The target is a PadR N-terminal domain-containing transcription regulator from Eubacteriales incertae sedis. The site spans two helical stretches and a neighboring loop and strand, combining hydrophobic side chains with charged ones.

Target sequence: MVQERNNFKLGTVEMLVLSLLSQKDLYGYEISLLLKDLSAGSFVVPEGSLYPILYKLEDKKHITSHSVQIGKRRVRKYYHIEGTGIERLNQLLSEYRLIADSIELILAANLLDEKGD

The binder is a nanobody, numbered sequentially rather than by an antibody convention.

Starting sequence: QVQLQESGGGLVQAGGSLRLSCAASGRTSSVYAIGWFRQAPGKEREFVATISLKDDSTYYTDSVKGRFTISRDNAKNTVYLQMNSLKPDDTAVYYCAASEIKGRDITKENYYAYWGQGTQVTVSS

The predicted pose of the binder on its target:
Amino acid sequence: MVQERNNFKLGTVEMLVLSLLSQKDLYGYEISLLLKDLSAGSFVVPEGSLYPILYKLEDKKHITSHSVQIGKRRVRKYYHIEGTGIERLNQLLSEYRLIADSIELILAANLLDEKGD
Amino acid sequence: QVQLQESGGGLVQAGGSLRLSCAASGRTSSVYAIGWFRQAPGKEREFVATISLKDDSTYYTDSVKGRFTISRDNAKNTVYLQMNSLKPDDTAVYYCAASEIKGRDITKENYYAYWGQGTQVTVSS
């Protein structure tokens, strides 16, 4: 049940993460919290799903990270979007817009032929 | 997805003025910023001016501040670049571009995914 809902939303998580980072450097928990809060609770991304996405984006050099000491023992890892990450975000936005438009065309189709069939 | 069409280019003497227009069509509701870039012969394309469609904030490259004004028509998806006190160094192909990205630095070219075909501006001495 939860897996099925998460699969539909997971296809957009990379795009949304890059969109948030285009505005501000953020750490992982903060990204998870923003996804949830800005979506009014509909986009809950478990840490197990989020961190692999961040690792992949960093490995591809779309984002970088830096650590900030926030107490005597705590180090917080902040992420920063790079130029290739902006280009990736533009690609993902274009793909999302195309797919969203295509879905609406299919959903608007009337195969019932309500009159004249 | 977003189509951009520039107009208003041409030949003008130094000290003169031109007004460029950029008409946007298609999925314009997703556009965050519309800006102008220019490319002189043998040079890389460079940022000129941009305007945020959310709050009308404007940004200019230093060499055009005080001479160029970017604005938009609220009722139309059209952005204008008023170019005054033109200099021969302003000679270039001017491109309109649109960005869907809310970025910290919308003066950078890679934020803009949609581009017009360009309009020639030539400033004679």
């Amino acid at each position: 049940m939860v897996q099925e809902r998460n699969n539909f939303k997971l296809g957009t998580v990379e795009m949304l993460v890059l969109s948030l980072l285009s505005q501000k450097d953020l750490y992982g928990y903060e990204i998870s919290l923003l996804l949830k809060d800005l979506s009014a609770g509909s986009f809950v991304v478990p840490e197990g799903s989020l961190y692999p996405i961040l690792y992949k984006l960093e490995d591809k050099k779309h984002i970088t990270s830096h650590s900030v000491q926030i107490g005597k023992r705590r180090v917080r890892k902040y992420y920063h979007i790079e130029g290739t990450g902006i280009e990736r975000l533009n690609q993902l936005l274009s793909e999302y817009r195309l797919i969203a438009d295509s879905i609406e065309l299919i959903l608007a189709a009337n195969l019932l032929d309500e009159k004249g069939d | 997805q977003v189509q951009l069409q520039e107009s208003g280019g041409g030949l003008v003497q130094a000290g003169g003025s031109l007004r460029l227009s950029c008409a946007a069509s298609g999925r314009t509701s997703s556009v965050y910023a519309i800006g102008w870039f220019r490319q002189a012969p043998g040079k890389e394309r460079e940022f000129v001016a941009t305007i945020s469609l959310k709050d009308d904030s404007t940004y200019y490259t230093d060499s055009v501040k005080g001479r160029f004004t970017i604005s938009r028509d609220n009722a139309k998806n059209t952005v204008y670049l008023q170019m005054n006190s033109l200099k021969p160094d302003d000679t270039a192909v001017y491109y309109c571009a649109a960005s869907e990205i809310k970025g910290r630095d919308i003066t950078k070219e890679n934020y803009y995914a949609y581009w017009g075909q360009g309009t020639q501006v030539t400033v004679s001495s």

The binder initially engages mostly through CDR3, with help from Arg27 in CDR1 and Gln1 in the framework. All structures and outcomes here are computed, not measured. Each variant is built on and compared with the working design, the best so far.

## Variant 1: Asp56Gly + Ile106Gln

Neither Asp56 in CDR2 nor Ile106 in CDR3 steadily touches the target. The predicted outcome of these swaps is no real change in binding. The new residues make no steady contact either, which probably explains the tolerance. The starting design stays.

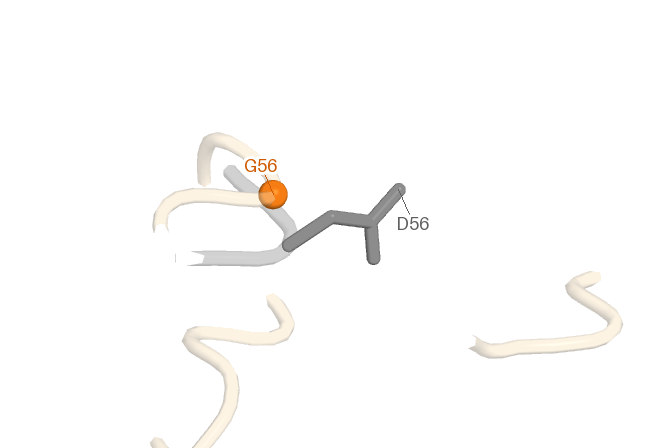
Asp56Gly, with no target residue near enough to draw; close-ups show old side chains gray, new ones orange and target residues blue. In every panel, a dashed line is a polar contact in that particular model; some don't hold up in repeat predictions, and the text doesn't count them.

## Variant 2: Ile101Phe + Ile106Gln

In CDR3, Ile101 packs against the target's Ile86, Leu89 and Asn90, while Ile106 has no steady partner. With these swaps, the working design is predicted to be outperformed.

Phe101 keeps Ile86 and Leu89, trading Asn90 for Ser22 and Leu93. The binder's Arg104 gains a hydrogen bond to His80 and loses one to the Ser22 backbone, and Tyr111 loosens from Ile86. Since Gln106 makes no steady contact, the likelier cause is the larger ring covering more hydrophobic surface. Both swaps carry forward.

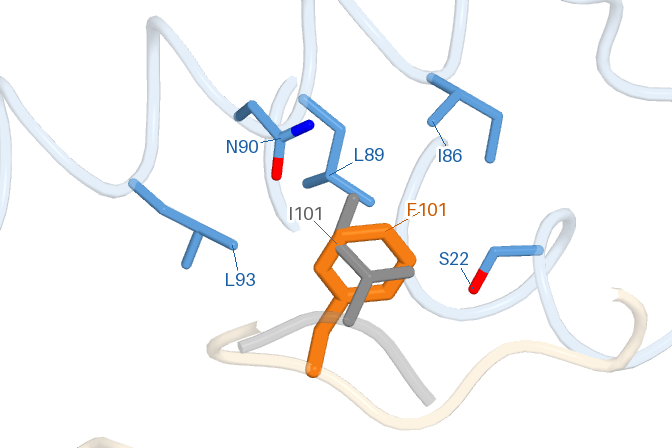
Ile101Phe beside target Ser22, Ile86, Leu89, Asn90 and Leu93.

## Variant 3: Arg104Ile + Tyr111Met

The binder's Arg104 hydrogen-bonds to His80 and the Leu21 and Ser22 backbones, packs against Gln23 and Lys24, and forms a salt bridge with Asp25. Tyr111, also in CDR3, grazes Ile86 and Asn90. If these swaps are made, predicted binding is much poorer. No reliable pose emerges, plausibly because isoleucine offers neither arginine's charge nor its side-chain hydrogen bonds.

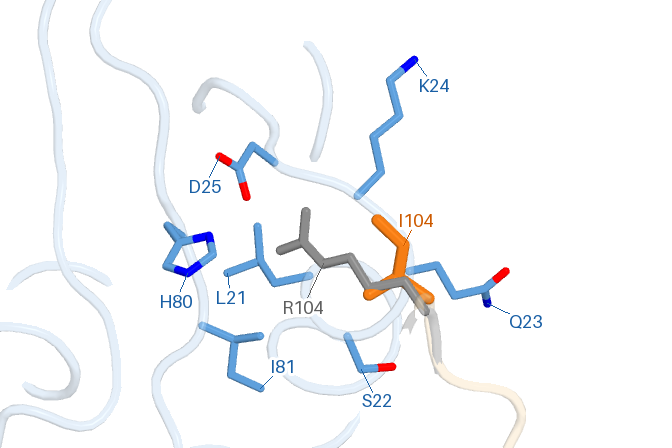
Arg104Ile near target Leu21 through Asp25 and His80.

## Variant 4: Tyr112Lys + Ala113Phe

These CDR3 neighbors meet the target's Asn90, Tyr112 lightly and Ala113 more closely. All told, the variant is predicted to bind far more weakly. Its placement is uncertain. Phenylalanine may be too bulky for alanine's spot, or losing the tyrosine may unsettle the loop.

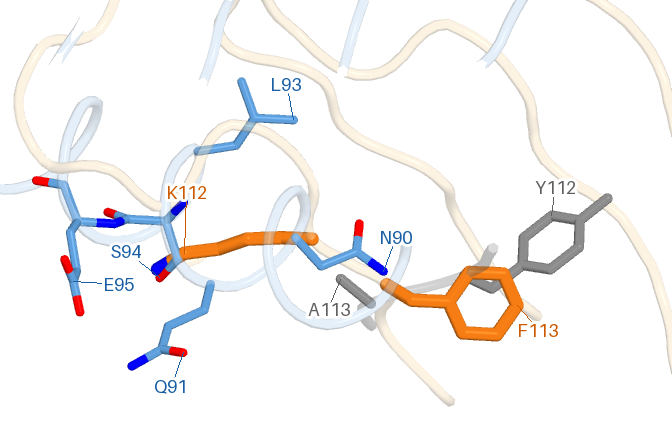
Tyr112Lys + Ala113Phe, overlaid on the earlier pose, near target Asn90, Leu93 and Ser94.

## Variant 5: Gly103Pro + Asn110Gly

In CDR3, Gly103 brushes the target's Ser22. Asn110 packs against Ile86 and hydrogen-bonds to Asn90 and the Gly83 backbone. The swaps are expected to weaken binding greatly.

Pro103 still brushes Ser22, and Gly110 keeps only its backbone bond to Asn90, although Tyr111 settles onto Ile86. Lost packing at 110 could be responsible, as could proline restricting the backbone beside Arg104.

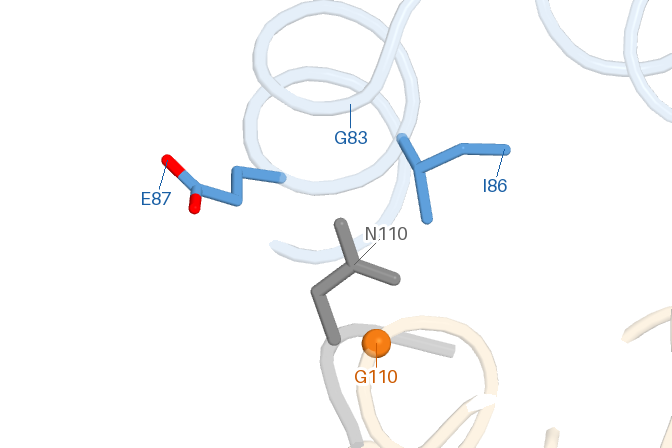
Asn110Gly near target Gly83, Ile86 and Glu87.

## Variant 6: Arg104Tyr + Tyr111Trp

The binder's Arg104 holds the target's Leu21 through Asp25 and His80; Tyr111 skims Ile86 and Asn90. The predicted outcome is a loss of binding.

Tyr104 bonds to His80, packs against it and retains the backbone pairing with Ser22, but gives up the other contacts, including the salt bridge. Trp111 packs against Ser22 and Ile86, while Asn110 loses its Gly83 bond. The added aromatic packing apparently cannot replace the polar network.

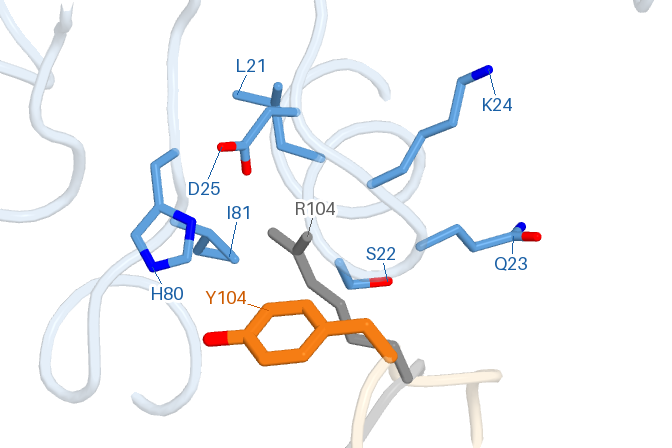
Arg104Tyr near target Leu21 through Asp25 and His80.

## Variant 7: Phe101Asn + Tyr111Asp

The binder's Phe101 covers the target's Ser22, Ile86, Leu89 and Leu93, with Tyr111 at the edge of Ile86. If these swaps go ahead, the working design remains by far the better predicted binder. The variant finds no dependable pose. Small polar side chains probably suit this greasy patch poorly, shedding water for little return.

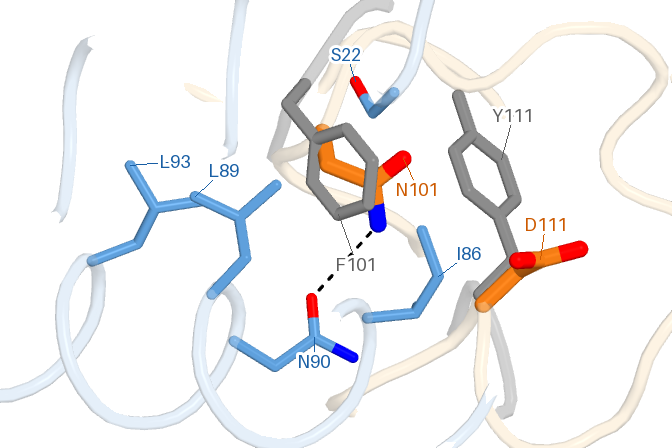
Phe101Asn + Tyr111Asp near target Ile86, Leu89, Asn90 and Leu93.

## Variant 8: Glu100Gly + Tyr111Gly

Glu100 in CDR3, initially salt-bridged to the target's Arg97, now only grazes it, Leu93 and Ser94. Tyr111 lightly touches Ile86 and Asn90. With these swaps, modelled binding is much poorer, and no convincing pose forms. Such light contacts hardly explain this; two glycines may leave the loop too flexible.

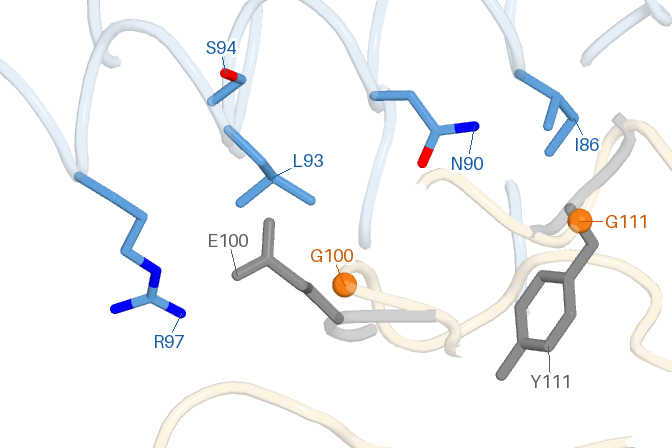
Glu100Gly + Tyr111Gly, overlaid on the earlier pose, near target Ile86, Asn90 and Arg97.

## Variant 9: Arg27Met + Arg104Tyr

The binder's Arg27 forms a salt bridge with Asp101 and lies against Arg97 despite their like charges. Arg104 supplies the bridge to Asp25. All told, this variant is predicted to bind far more weakly, with no trustworthy placement. Tyr104 retained a pose in variant 6, so removing both bridges may be too much, although Trp111 is also absent here.

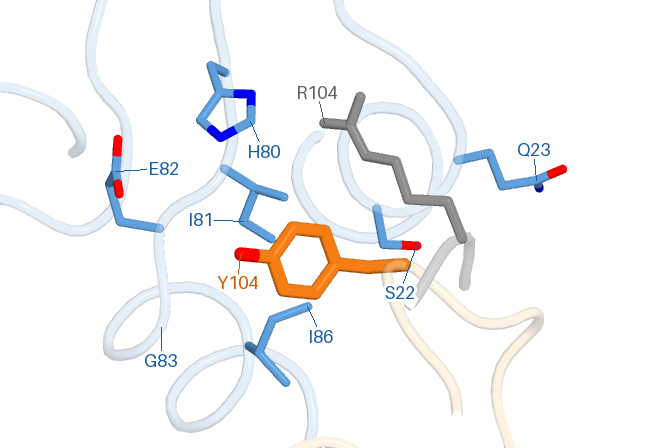
Arg104Tyr, overlaid on the earlier pose, near target Ser22, Gln23 and His80.

## Variant 10: Phe101Met + Arg104Leu

The binder's Phe101 sits on the hydrophobic patch, and Arg104 grips the region around the target's Asp25. These swaps are expected to weaken binding sharply. No clear pose results. Methionine preserves hydrophobic character, but leucine cannot make arginine's polar contacts, so this says little about methionine alone.

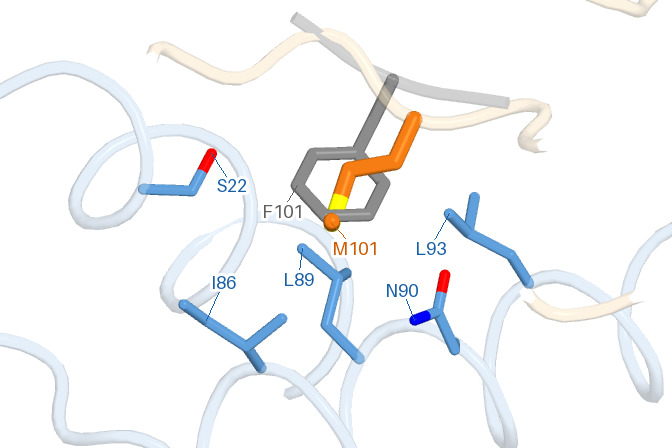
Phe101Met beside target Ser22, Ile86, Leu89 and Leu93.

## Variant 11: Thr107Ser + Ala113Pro

In CDR3, Thr107 has no steady target contact, and Ala113 rests against Asn90. The predicted outcome is a gain in binding.

Ser107 likewise has no steady partner, and Pro113 keeps the Asn90 contact. Arg104 regains its extra bond to the Ser22 backbone and Tyr111 packs against Ile86, while the bonds from Gln1 to Ser94 and Asn110 to Gly83 disappear. Compact, rigid proline may steady the loop, though serine could contribute. Both swaps join the working design.

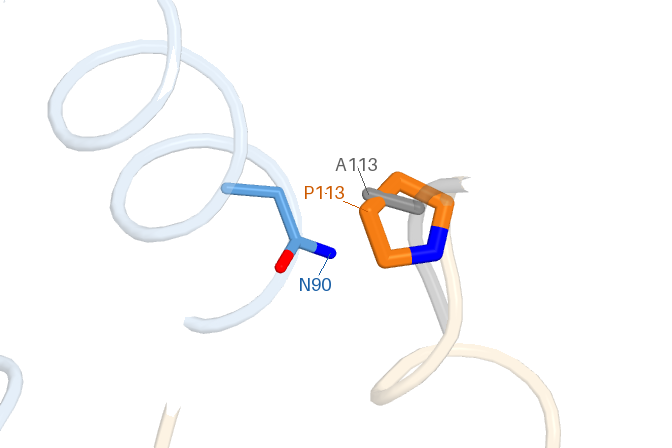
Ala113Pro beside target Asn90.

## Variant 12: Arg104Asp + Tyr114Gly

The binder's Arg104 pairs with the target's Asp25, and Tyr114 in CDR3 brushes Ser94. If these swaps go ahead, the working design is predicted to stay far superior.

Asp104 keeps only the Ser22 backbone pairing and Gln23 packing. Gly114 has no steady contact, while Glu100 recovers its bridge to Arg97. Placing a negative charge near Asp25 probably turns attraction into repulsion.

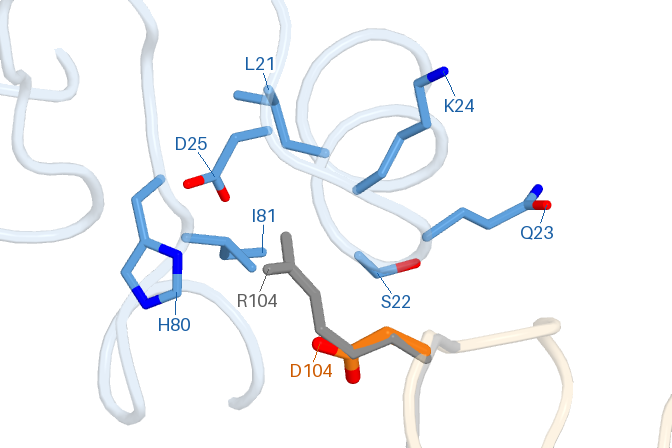
Arg104Asp near target Leu21 through Asp25 and His80.

## Variant 13: Ser30Gly + Arg104Pro

Ser30 in CDR1 now packs against the target's Arg97, and Arg104 pairs backbone to backbone with Ser22. If these swaps are made, binding is expected to be much poorer. The model cannot place the variant reliably. Proline lacks both arginine's charge and a backbone NH, so it likely disrupts the whole network.

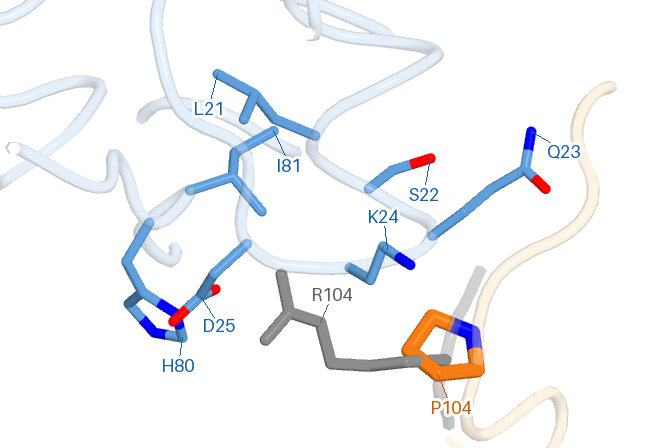
Arg104Pro near target Leu21 through Asp25 and His80.

## Variant 14: Lys102Tyr + Tyr111Phe

Lys102 in CDR3 packs against the target's Gln23 and bonds through its backbone to Ser22. Tyr111 packs against Ile86. All told, the variant is predicted to bind far more weakly.

Tyr102 preserves both contacts, while Phe111 merely grazes Ile86 and Asn90. Arg104 loses a Ser22 backbone bond, and Asn110 regains Gly83. These modest shifts do not explain so large a drop.

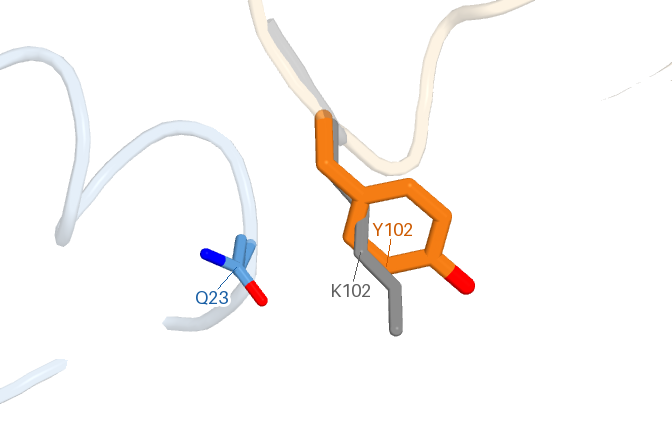
Lys102Tyr beside target Gln23.

## Variant 15: Ser30Arg + Arg104Lys

The binder's Ser30 touches the target's Arg97, while Arg104 combines its salt bridge with hydrogen bonds. The swaps are expected to weaken binding substantially.

Lys104 keeps Asp25, Gln23 and the Ser22 backbone pairing, but loses Lys24 and the other hydrogen bonds. Arg30 packs against like-charged Arg97, whose charge now sits clear of Arg27 and pairs with Glu100. Positive charge alone seems insufficient at 104, though repulsion at 30 may share the blame.

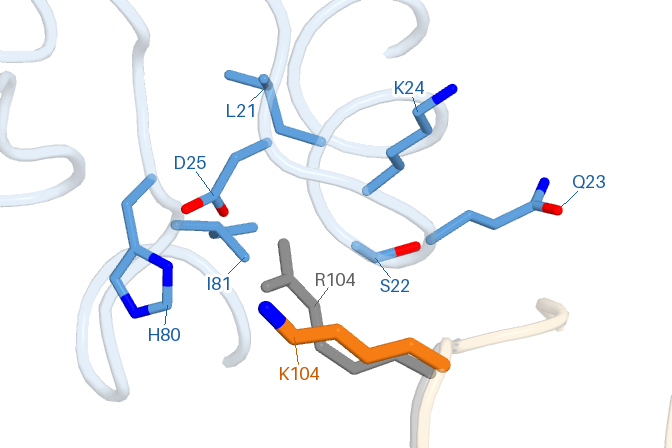
Arg104Lys near target Leu21 through Asp25 and His80.

## Variant 16: Arg27Asp + Asn110Phe

The binder's Arg27 bridges to the target's Asp101; Asn110 packs against Ile86 and bonds through its backbone to Asn90. The predicted outcome is a large loss of binding, without a credible pose. Aspartate may repel Asp101, and phenylalanine may crowd the helix.

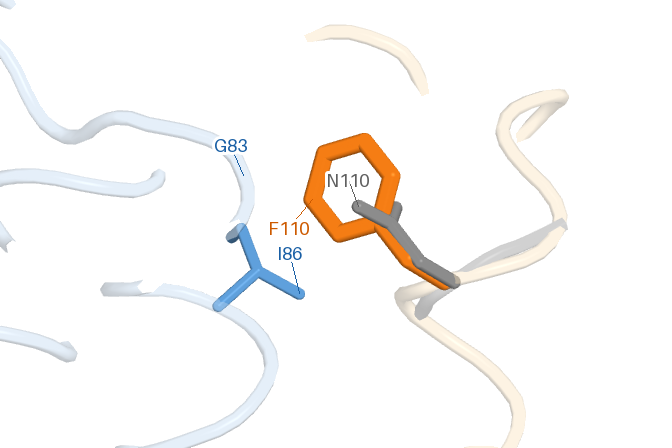
Asn110Phe, overlaid on the earlier pose, near target Gly83 and Ile86.

## What this target wants

The best design is variant 11, carrying Ile101Phe + Ile106Gln + Thr107Ser + Ala113Pro. It has a confidently modelled interface and is predicted to bind far better than the start.

Final sequence: QVQLQESGGGLVQAGGSLRLSCAASGRTSSVYAIGWFRQAPGKEREFVATISLKDDSTYYTDSVKGRFTISRDNAKNTVYLQMNSLKPDDTAVYYCAASEFKGRDQSKENYYPYWGQGTQVTVSS

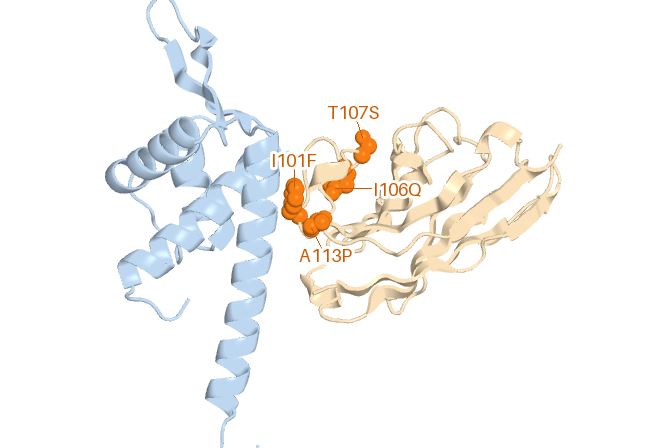
The final complex, with the target pale blue, the binder pale orange and side chains changed from the start as orange spheres.

Because every variant pairs two swaps, preferences at single positions are inferences. The predictions favor an aromatic ring at binder position 101, over the target's Ile86, Leu89 and Leu93. They favor arginine at 104, reaching Asp25, His80 and the nearby backbone, and at 27, facing Asp101. Around these anchors, they favor compact proline at 113 against Asn90 and retaining Ser30, Lys102, Asn110 and Tyr111.

The predictions disfavor replacing either arginine, especially with an acidic residue, putting small polar groups on the hydrophobic patch, adding bulk at 110 or 113, and stripping CDR3 side chains to glycine.